# Mutating a nanobody against a serine–tRNA ligase

The target was serine–tRNA ligase from Spirochaetota.

Target sequence: MTFSEKIKNIVNTGLDTSKDILAKAGEKAQQWGEMGVLKVEIVQLRSQAEKMTARLGAEVYEVLVEKGQKTVSRETPAVREILEKISELEKSVQEKEAQFRKLGGKEEDLNKA

Starting nanobody, numbered sequentially rather than by an antibody scheme: QVQLQESGGGLVQPGGSLRLSCAASGFTFFLEGMNWVRQAPGEGREWVSSISSTGRRTYYADSVKGRFTIARDNVKNTLYLLMDSLKSDDTAVYYCARSFLASDPDLSRFDSWGQGTQVTVSS

Predicted starting complex, target first:
């Protein structure tokens, strides 16, 4: 197993855990209220963004080091697709953050989570 | 729990059309690549088509290019395969499957699979 494959596996495990928490967050509205659900969603979406960036790094390392290619660009297929995922994730995070602020939430409340 | 449920299969005459659907739940659909794979009787699985998480990039096996269209609805969490100009050798069980990337349609990297829906093209 290559180093990039080891990193991809570690990151994918973290992504799966974060996706599971995010998928279940909506079911907690009765327990947590709308603010509580938004807090968990924002924290998990931010965590996915961190992990997606790490996944991008593993792809770049594979291309440049393990495959020995001299360059990588935003048109490299795996890179291009991950950059598109990060862009969509950023939009989702920003939307949830706006909803959170509209309900009176503050950035400091998210850092406690 | 990740769940993928295909529907829309059936019996159709050659030259006919079908639309397959795959309802997805238990994961963040808009972040995942999605794929269609088929398996004809007595044969191995054959990759058919892939679509990126945003829907901007689509990929097709040569055998279906120009006849099949993959699409997704990220609001309804549903994957589609529009099949036109069907031939008898399109007869197979069709599966939807999840992947991290659509640009690398390696079946060994598909991490969740539906139960399949039967498509039969017969006169």
């Amino acid at each position: 197993m290559t180093f990039s494959e080891k990193i991809k596996n570690i990151v994918n495990t973290g992504l799966d855990t974060s996706k599971d928490i995010l998928a279940k967050a909506g079911e907690k509205a009765q327990q947590w209220g709308e603010m509580g659900v938004l807090k968990v969603e924002i924290v998990q979406l931010r965590s996915q963004a961190e992990k997606m960036t790490a996944r991008l790094g593993a792809e770049v390392y594979e291309v440049l080091v393990e495959k020995g290619q001299k360059t990588v660009s935003r048109e490299t297929p795996a890179v291009r697709e991950i950059l598109e995922k990060i862009s969509e994730l950023e939009k989702s995070v920003q939307e949830k953050e706006a909803q959170f602020r509209k309900l009176g939430g503050k950035e400091e409340d998210l850092n406690k989570a | 729990q990740v769940q993928l449920q295909e529907s829309g299969g059936g019996l159709v005459q050659p030259g006919g059309s079908l639309r397959l659907s795959c309802a997805a739940s238990g994961f963040t659909f808009f972040l995942e690549g999605m794929n269609w794979v088929r398996q004809a009787p007595g044969e191995g699985r054959e990759w058919v088509s892939s679509i990126s998480s945003t829907g901007r990039r689509t990929y097709y096996a040569d055998s279906v290019k120009g006849r099949f269209t993959i699409a997704r609805d990220n609001v309804k969490n549903t994957l589609y395969l529009l099949m036109d100009s069907l031939k008898s050798d399109d007869t197979a069980v069709y599966y939807c499957a999840r992947s991290f990337l659509a640009s690398d349609p390696d079946l060994s990297r598909f991490d969740s699979w539906g139960q399949g829906t039967q498509v039969t093209v017969s006169s």

Every structure and outcome below reflects a computed view of the interface, not a laboratory measurement.

## L31Q, S53D and F100A

The mutant carrying L31Q, S53D and F100A was predicted to bind far worse than the starting nanobody. Binder F100, in CDR3, had nestled among target L15, M52, R55, I82 and K85, while binder L31, in CDR1, had rested on target L89. Binder S53 had only grazed the surface. The mutant could not be placed reliably, plausibly because it lacked these hydrophobic side chains.

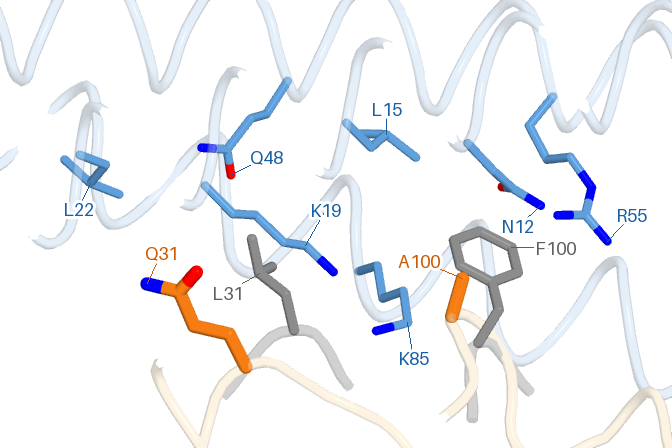
F100A and L31Q near target L15, K19, R55 and K85, with old side chains gray, new ones orange and target residues blue. Dashes in these pictures mark polar contacts in a single prediction; the text goes by what most predictions agree on, which may be fewer bonds.

## F30N, F100E and L101H

Together, F30N, F100E and L101H were expected to reduce affinity sharply. Binder F30 had lain against target E88 and S92, and binder L101 against target A78 and E81. Both became polar, and a carboxylate replaced the ring at position 100. No dependable pose emerged, and the effects of the mutations could not be separated.

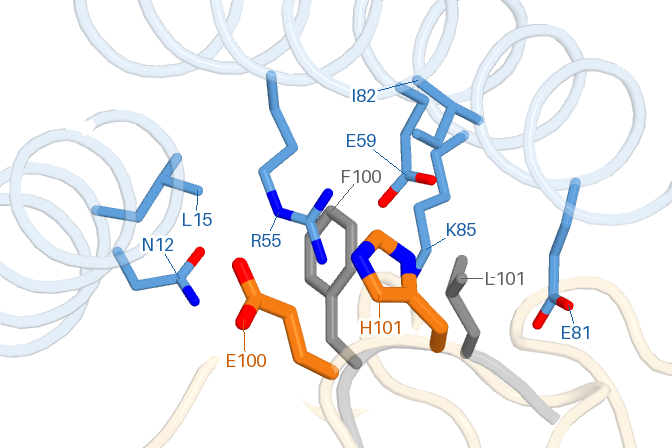
F100E and L101H overlaid on the earlier pose, near target R55, E59, E81 and I82.

## L31E

On its own, L31E was predicted to make the nanobody bind more weakly. The leucine had touched target L89, and its backbone had hydrogen-bonded to target K85. With glutamate, the pose became uncertain. A charged group is costly to strip of water, which probably made it a poor partner for the target's leucine.

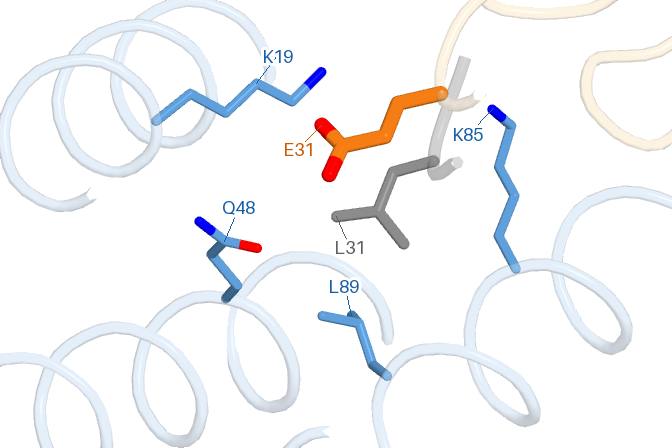
L31E with target K19, Q48, K85 and L89.

## F27Y, F30Q and Y59L

A mutant combining F27Y, F30Q and Y59L was predicted to bind much more weakly. Binder F27 and Y59 had merely brushed target A23 and R80, respectively, whereas binder F30 had leaned on target E88 and S92. Those contacts did not clearly explain so large a loss, and the mutant's pose was too uncertain to interpret.

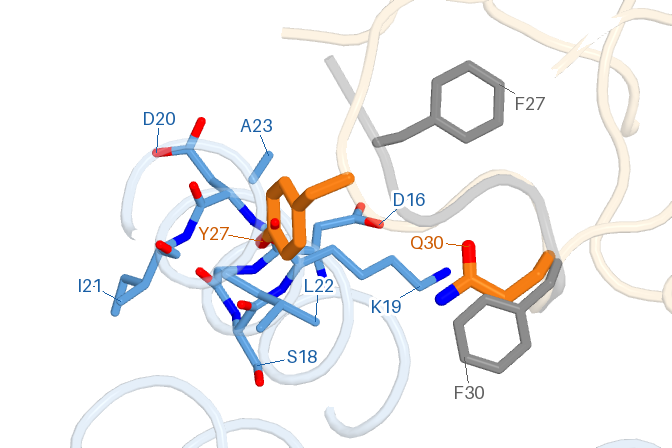
F27Y and F30Q overlaid on the earlier pose, beside target D16 through A23.

## F27I, R57K and L101Y

With F27I, R57K and L101Y, predicted binding was about the same. Binder I27 reached target L22 and E41, and binder Y101 hydrogen-bonded to target E59 while lying against A78, E81 and I82. Binder K57, however, lacked the arginine's salt bridge to target E84. Gains and losses may have cancelled, and the mutations were not kept.

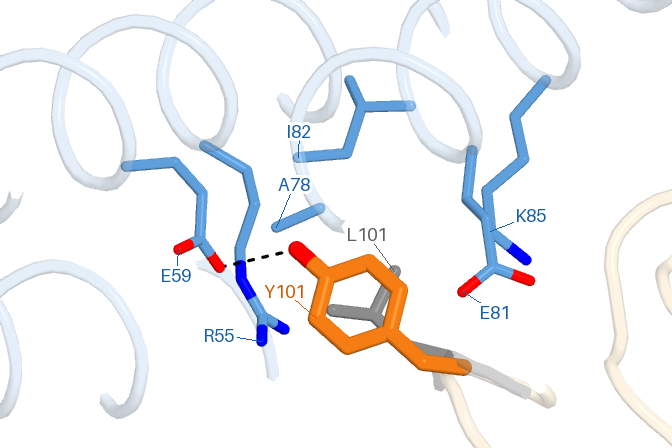
L101Y with target E59, A78, E81 and I82.

## F30P, L31V and S103G

A large drop in affinity was expected from F30P, L31V and S103G. Proline restricted the CDR1 backbone, valine shortened the side chain facing target L89, and glycine removed the hydroxyl that had hydrogen-bonded to target E81. Any of these could have contributed, as no clear binding arrangement remained.

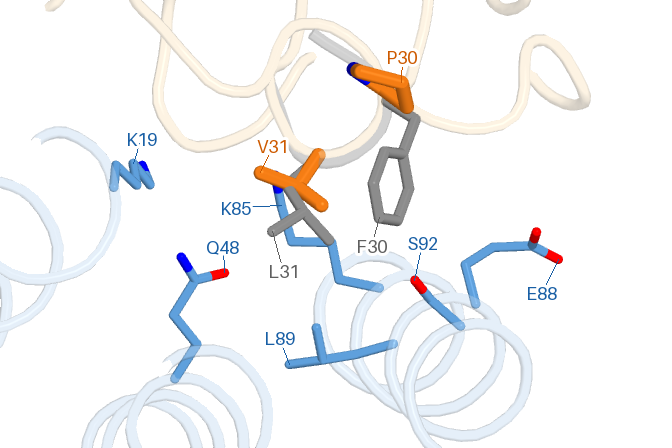
L31V and F30P overlaid on the earlier pose, near target K85, E88, L89 and S92.

## S52R, F100R and A102Y

The S52R, F100R and A102Y mutant was predicted to bind far worse. The small binder residues S52 and A102 had both met target E81, the latter through a backbone hydrogen bond. Larger replacements may have crowded that site, and binder R100 may have been repelled by target R55 and K85, although there was no trustworthy pose to confirm either idea.

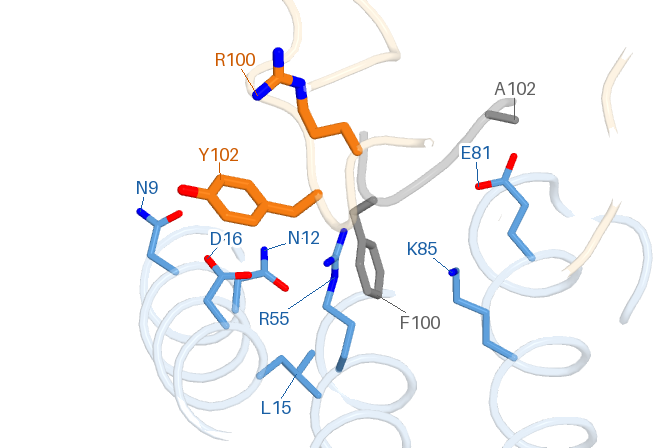
F100R and A102Y with target N12, L15, R55, E81 and K85.

## R57Y

The single mutation R57Y was expected to enhance affinity. In CDR2, binder R57 had formed a salt bridge with target E84 but had also sat close to the positive target R80. Tyrosine lay against both, and binder Y59 gained a hydrogen bond to target R80, while binder F30 lost touch with target S92. Relief of charge repulsion probably outweighed the lost salt bridge. This mutant became the best design so far.

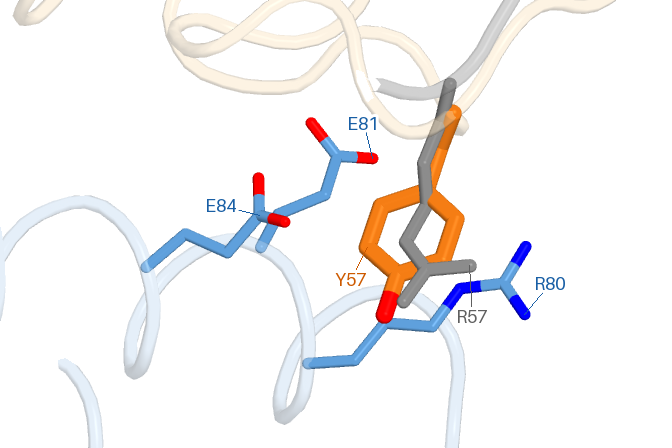
R57Y with target R80, E81 and E84.

## L31F, E32M and G33S

Adding L31F, E32M and G33S to the R57Y design gave a mutant predicted to bind worse. Binder F31 kept the backbone bond to target K85 and contacted K19, M52 and L89, while binder S33 only skimmed the target. Methionine could not replace the salt bridge from binder E32 to target K19. That loss may have mattered more than the new contacts, which included hydrogen bonds from binder S53.

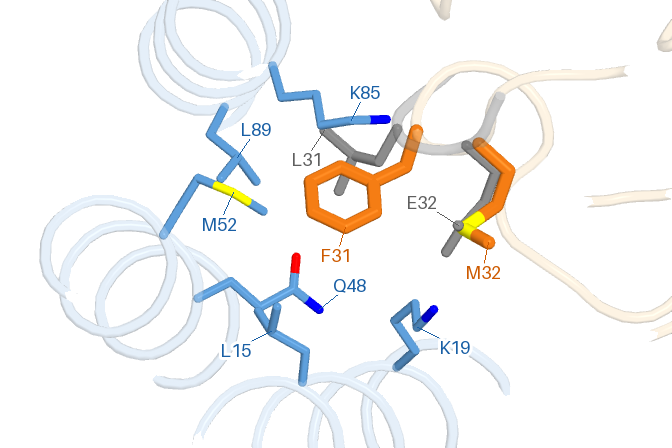
L31F and E32M with target K19, M52, K85 and L89.

## T54S, F100Y and L101S

The combination of T54S, F100Y and L101S was expected to reduce affinity greatly. Binder T54 had hydrogen-bonded to target E84 and rested against E84 and E88. The serines offered less nonpolar surface, and tyrosine added a hydroxyl to a ring that had lain among target L15, M52 and I82. Keeping position 100 aromatic was not enough here to preserve a credible pose.

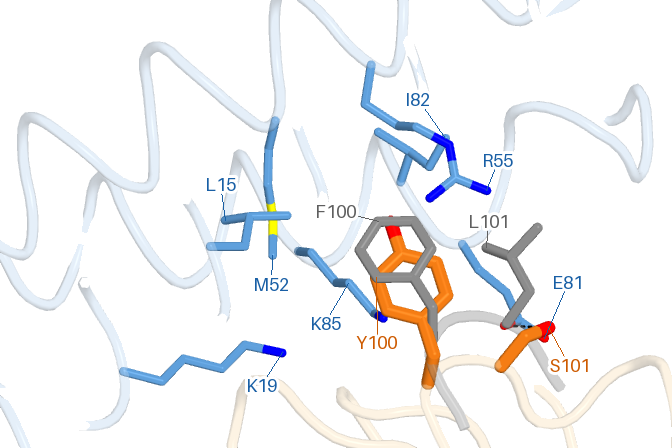
F100Y and L101S with target L15, M52, R55, E81 and I82.

## T54S, L101I and A102R

With T54S, L101I and A102R, the nanobody was predicted to bind far more weakly than the best design so far. Binder L101 had fitted against target A78 and E81, next to the backbone bond from binder A102. Isoleucine's different branching or arginine's bulk may have disturbed that fit, though the mutant's placement was unreliable and T54S could also have contributed.

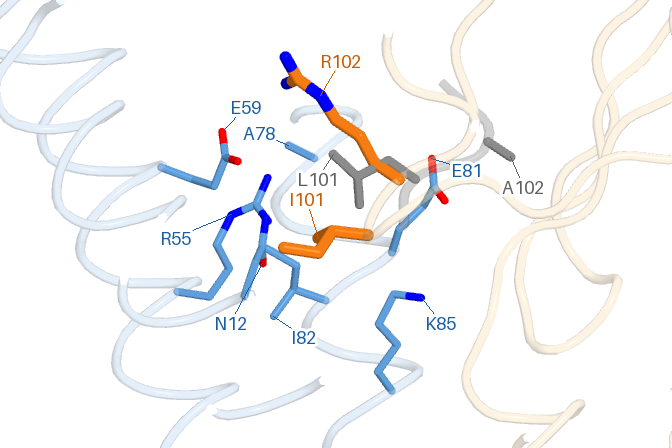
L101I and A102R overlaid on the earlier pose, near target E59, A78, E81 and I82.

## F27Q, S53Y and R56K

Little change in affinity was expected from F27Q, S53Y and R56K. Binder Y53 gained a backbone hydrogen bond to target E84 and leaned on E88, but binder F30 moved from target E88 to L89. Binder K56 hardly reached target E84, and binder Q27 stayed peripheral. Contacts seemed to have been traded without net benefit, so the R57Y design was retained.

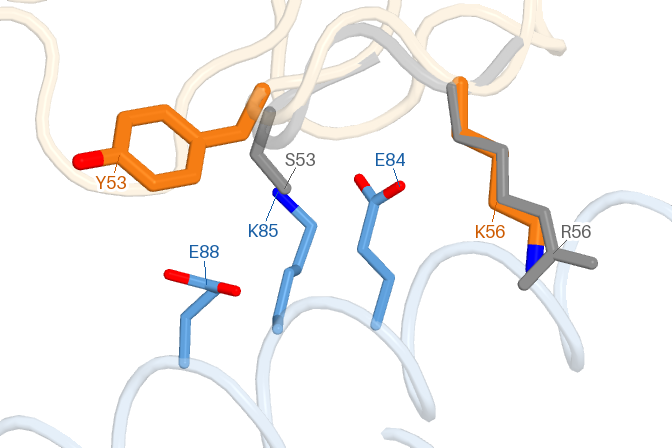
S53Y and R56K with target E84, K85 and E88.

## G26A, Y59F and L101N

The mutant bearing G26A, Y59F and L101N was predicted to bind much worse. Without its hydroxyl, binder F59 could not hydrogen-bond to target R80. Binder N101 still met target E81 but no longer A78, and binder A26 made no lasting contact. Binder F100 also lost target L15, and binder S103 lost a hydrogen bond to target E81, suggesting a looser CDR3 for which new CDR1 contacts did not compensate.

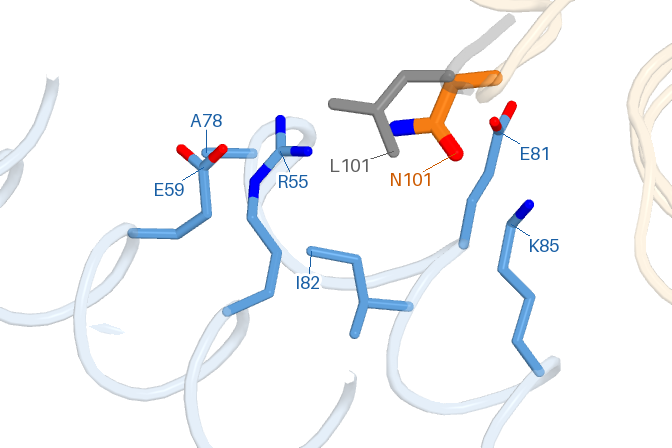
L101N with target E59, A78, E81 and I82.

## T28D, F30N and E32D

With T28D, F30N and E32D, the nanobody was predicted to bind more tightly. Its pose shifted. Binder D28 lay against target Q48, and binder N30 exchanged the old ring's contact with target E88 for hydrogen bonds to Q48 and, through its backbone, K85. The salt bridge from binder position 32 moved from target K19 to R55.

Binder L31 left target L89 for Q48 and M52 and gained a backbone bond to R55. The more polar CDR1 apparently suited this neighboring surface. All three mutations joined R57Y in the best design so far.

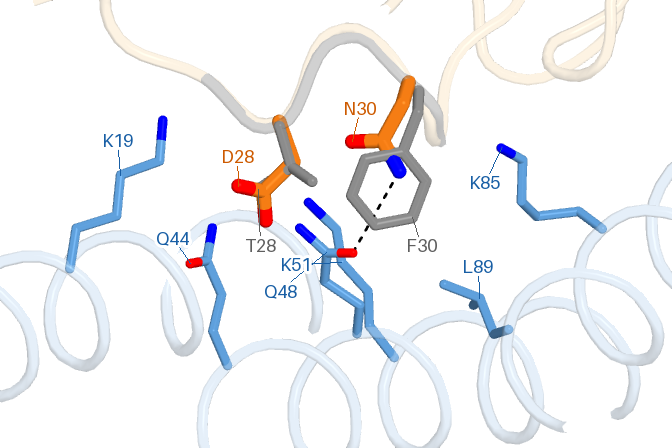
F30N and T28D near target Q44, Q48, K51 and K85, with the old binder overlaid on the new pose.

## N30F

Restoring phenylalanine through N30F was expected to reduce affinity. The hydrogen bonds from position 30 disappeared and the earlier contacts returned: binder F30 met target E88, binder L31 met target L89, and binder D32 paired with target K19. This isolated reversal suggested that asparagine held the shifted pose, at least alongside binder D28 and D32. Binder N30 was kept.

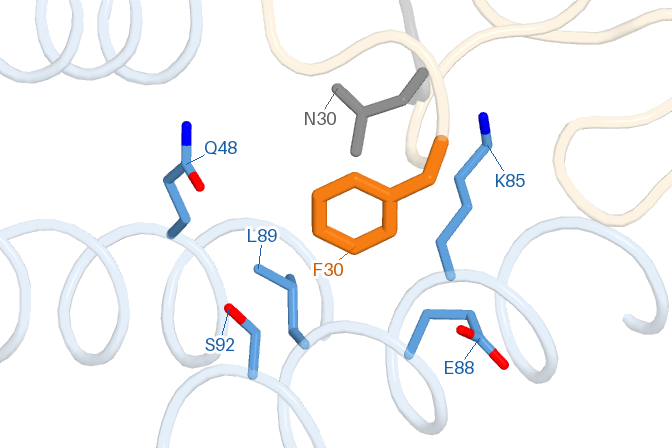
N30F with target Q48, K85, E88 and L89.

## A102N

The A102N mutant was predicted to bind worse than the best design so far. Alanine's backbone hydrogen bond to target E81 was lost, and asparagine made only glancing contacts. Neighboring binder L101 came away from target E59, E81 and I82, although binder Y59 gained a hydrogen bond to target E81. The larger side chain probably displaced this closely fitted part of CDR3.

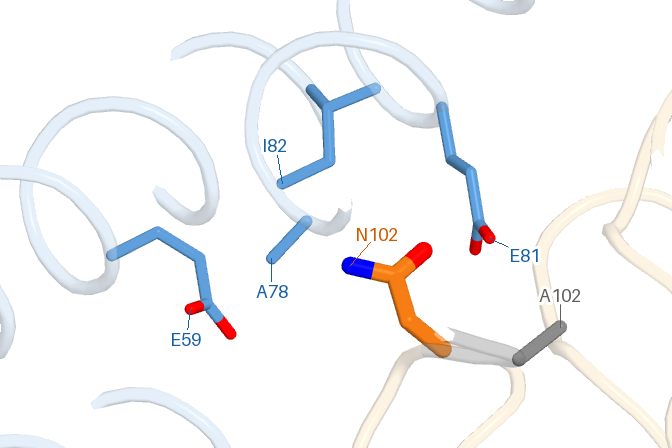
A102N near target E59, A78, E81 and I82, with the old binder overlaid on the new pose.

## The design with T28D, F30N, E32D and R57Y

The best design overall carried T28D, F30N, E32D and R57Y. It was predicted to bind far better than the starting nanobody, and its interface was modelled with confidence.

Final sequence: QVQLQESGGGLVQPGGSLRLSCAASGFDFNLDGMNWVRQAPGEGREWVSSISSTGRYTYYADSVKGRFTIARDNVKNTLYLLMDSLKSDDTAVYYCARSFLASDPDLSRFDSWGQGTQVTVSS

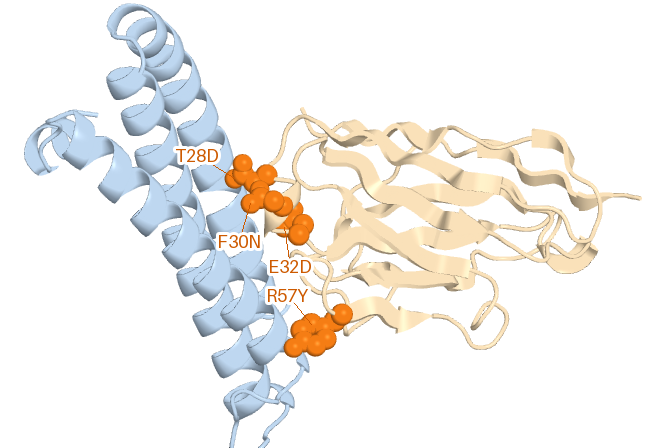
The final complex, with the target pale blue, the binder pale orange and side chains that differ from the start as orange spheres.

## What the predictions favored

In CDR1, the predictions favored short polar residues around a retained leucine. Binder D28 and N30 faced target Q48, binder L31 lay against target Q48, K51, M52 and K85, and binder D32 paired with target R55. In CDR2, they favored a neutral tyrosine over arginine at position 57 beside target R80, with binder Y59 supplying a hydrogen bond there and binder R56 forming a salt bridge to target E84.

In CDR3, they favored hydrophobic side chains followed by small ones. Binder F100 ended against target K8, N12 and R55, and binder L101 against target E59, A78, E81 and I82, while binder A102 and S103 hydrogen-bonded to target E81.

The clearest things to avoid were glutamate at binder position 31, asparagine at 102 and a return to phenylalanine at 30. Every mutant that replaced binder F100 was predicted to bind far worse, and only tyrosine appeared tolerable in place of binder L101, although both positions were only ever changed alongside others.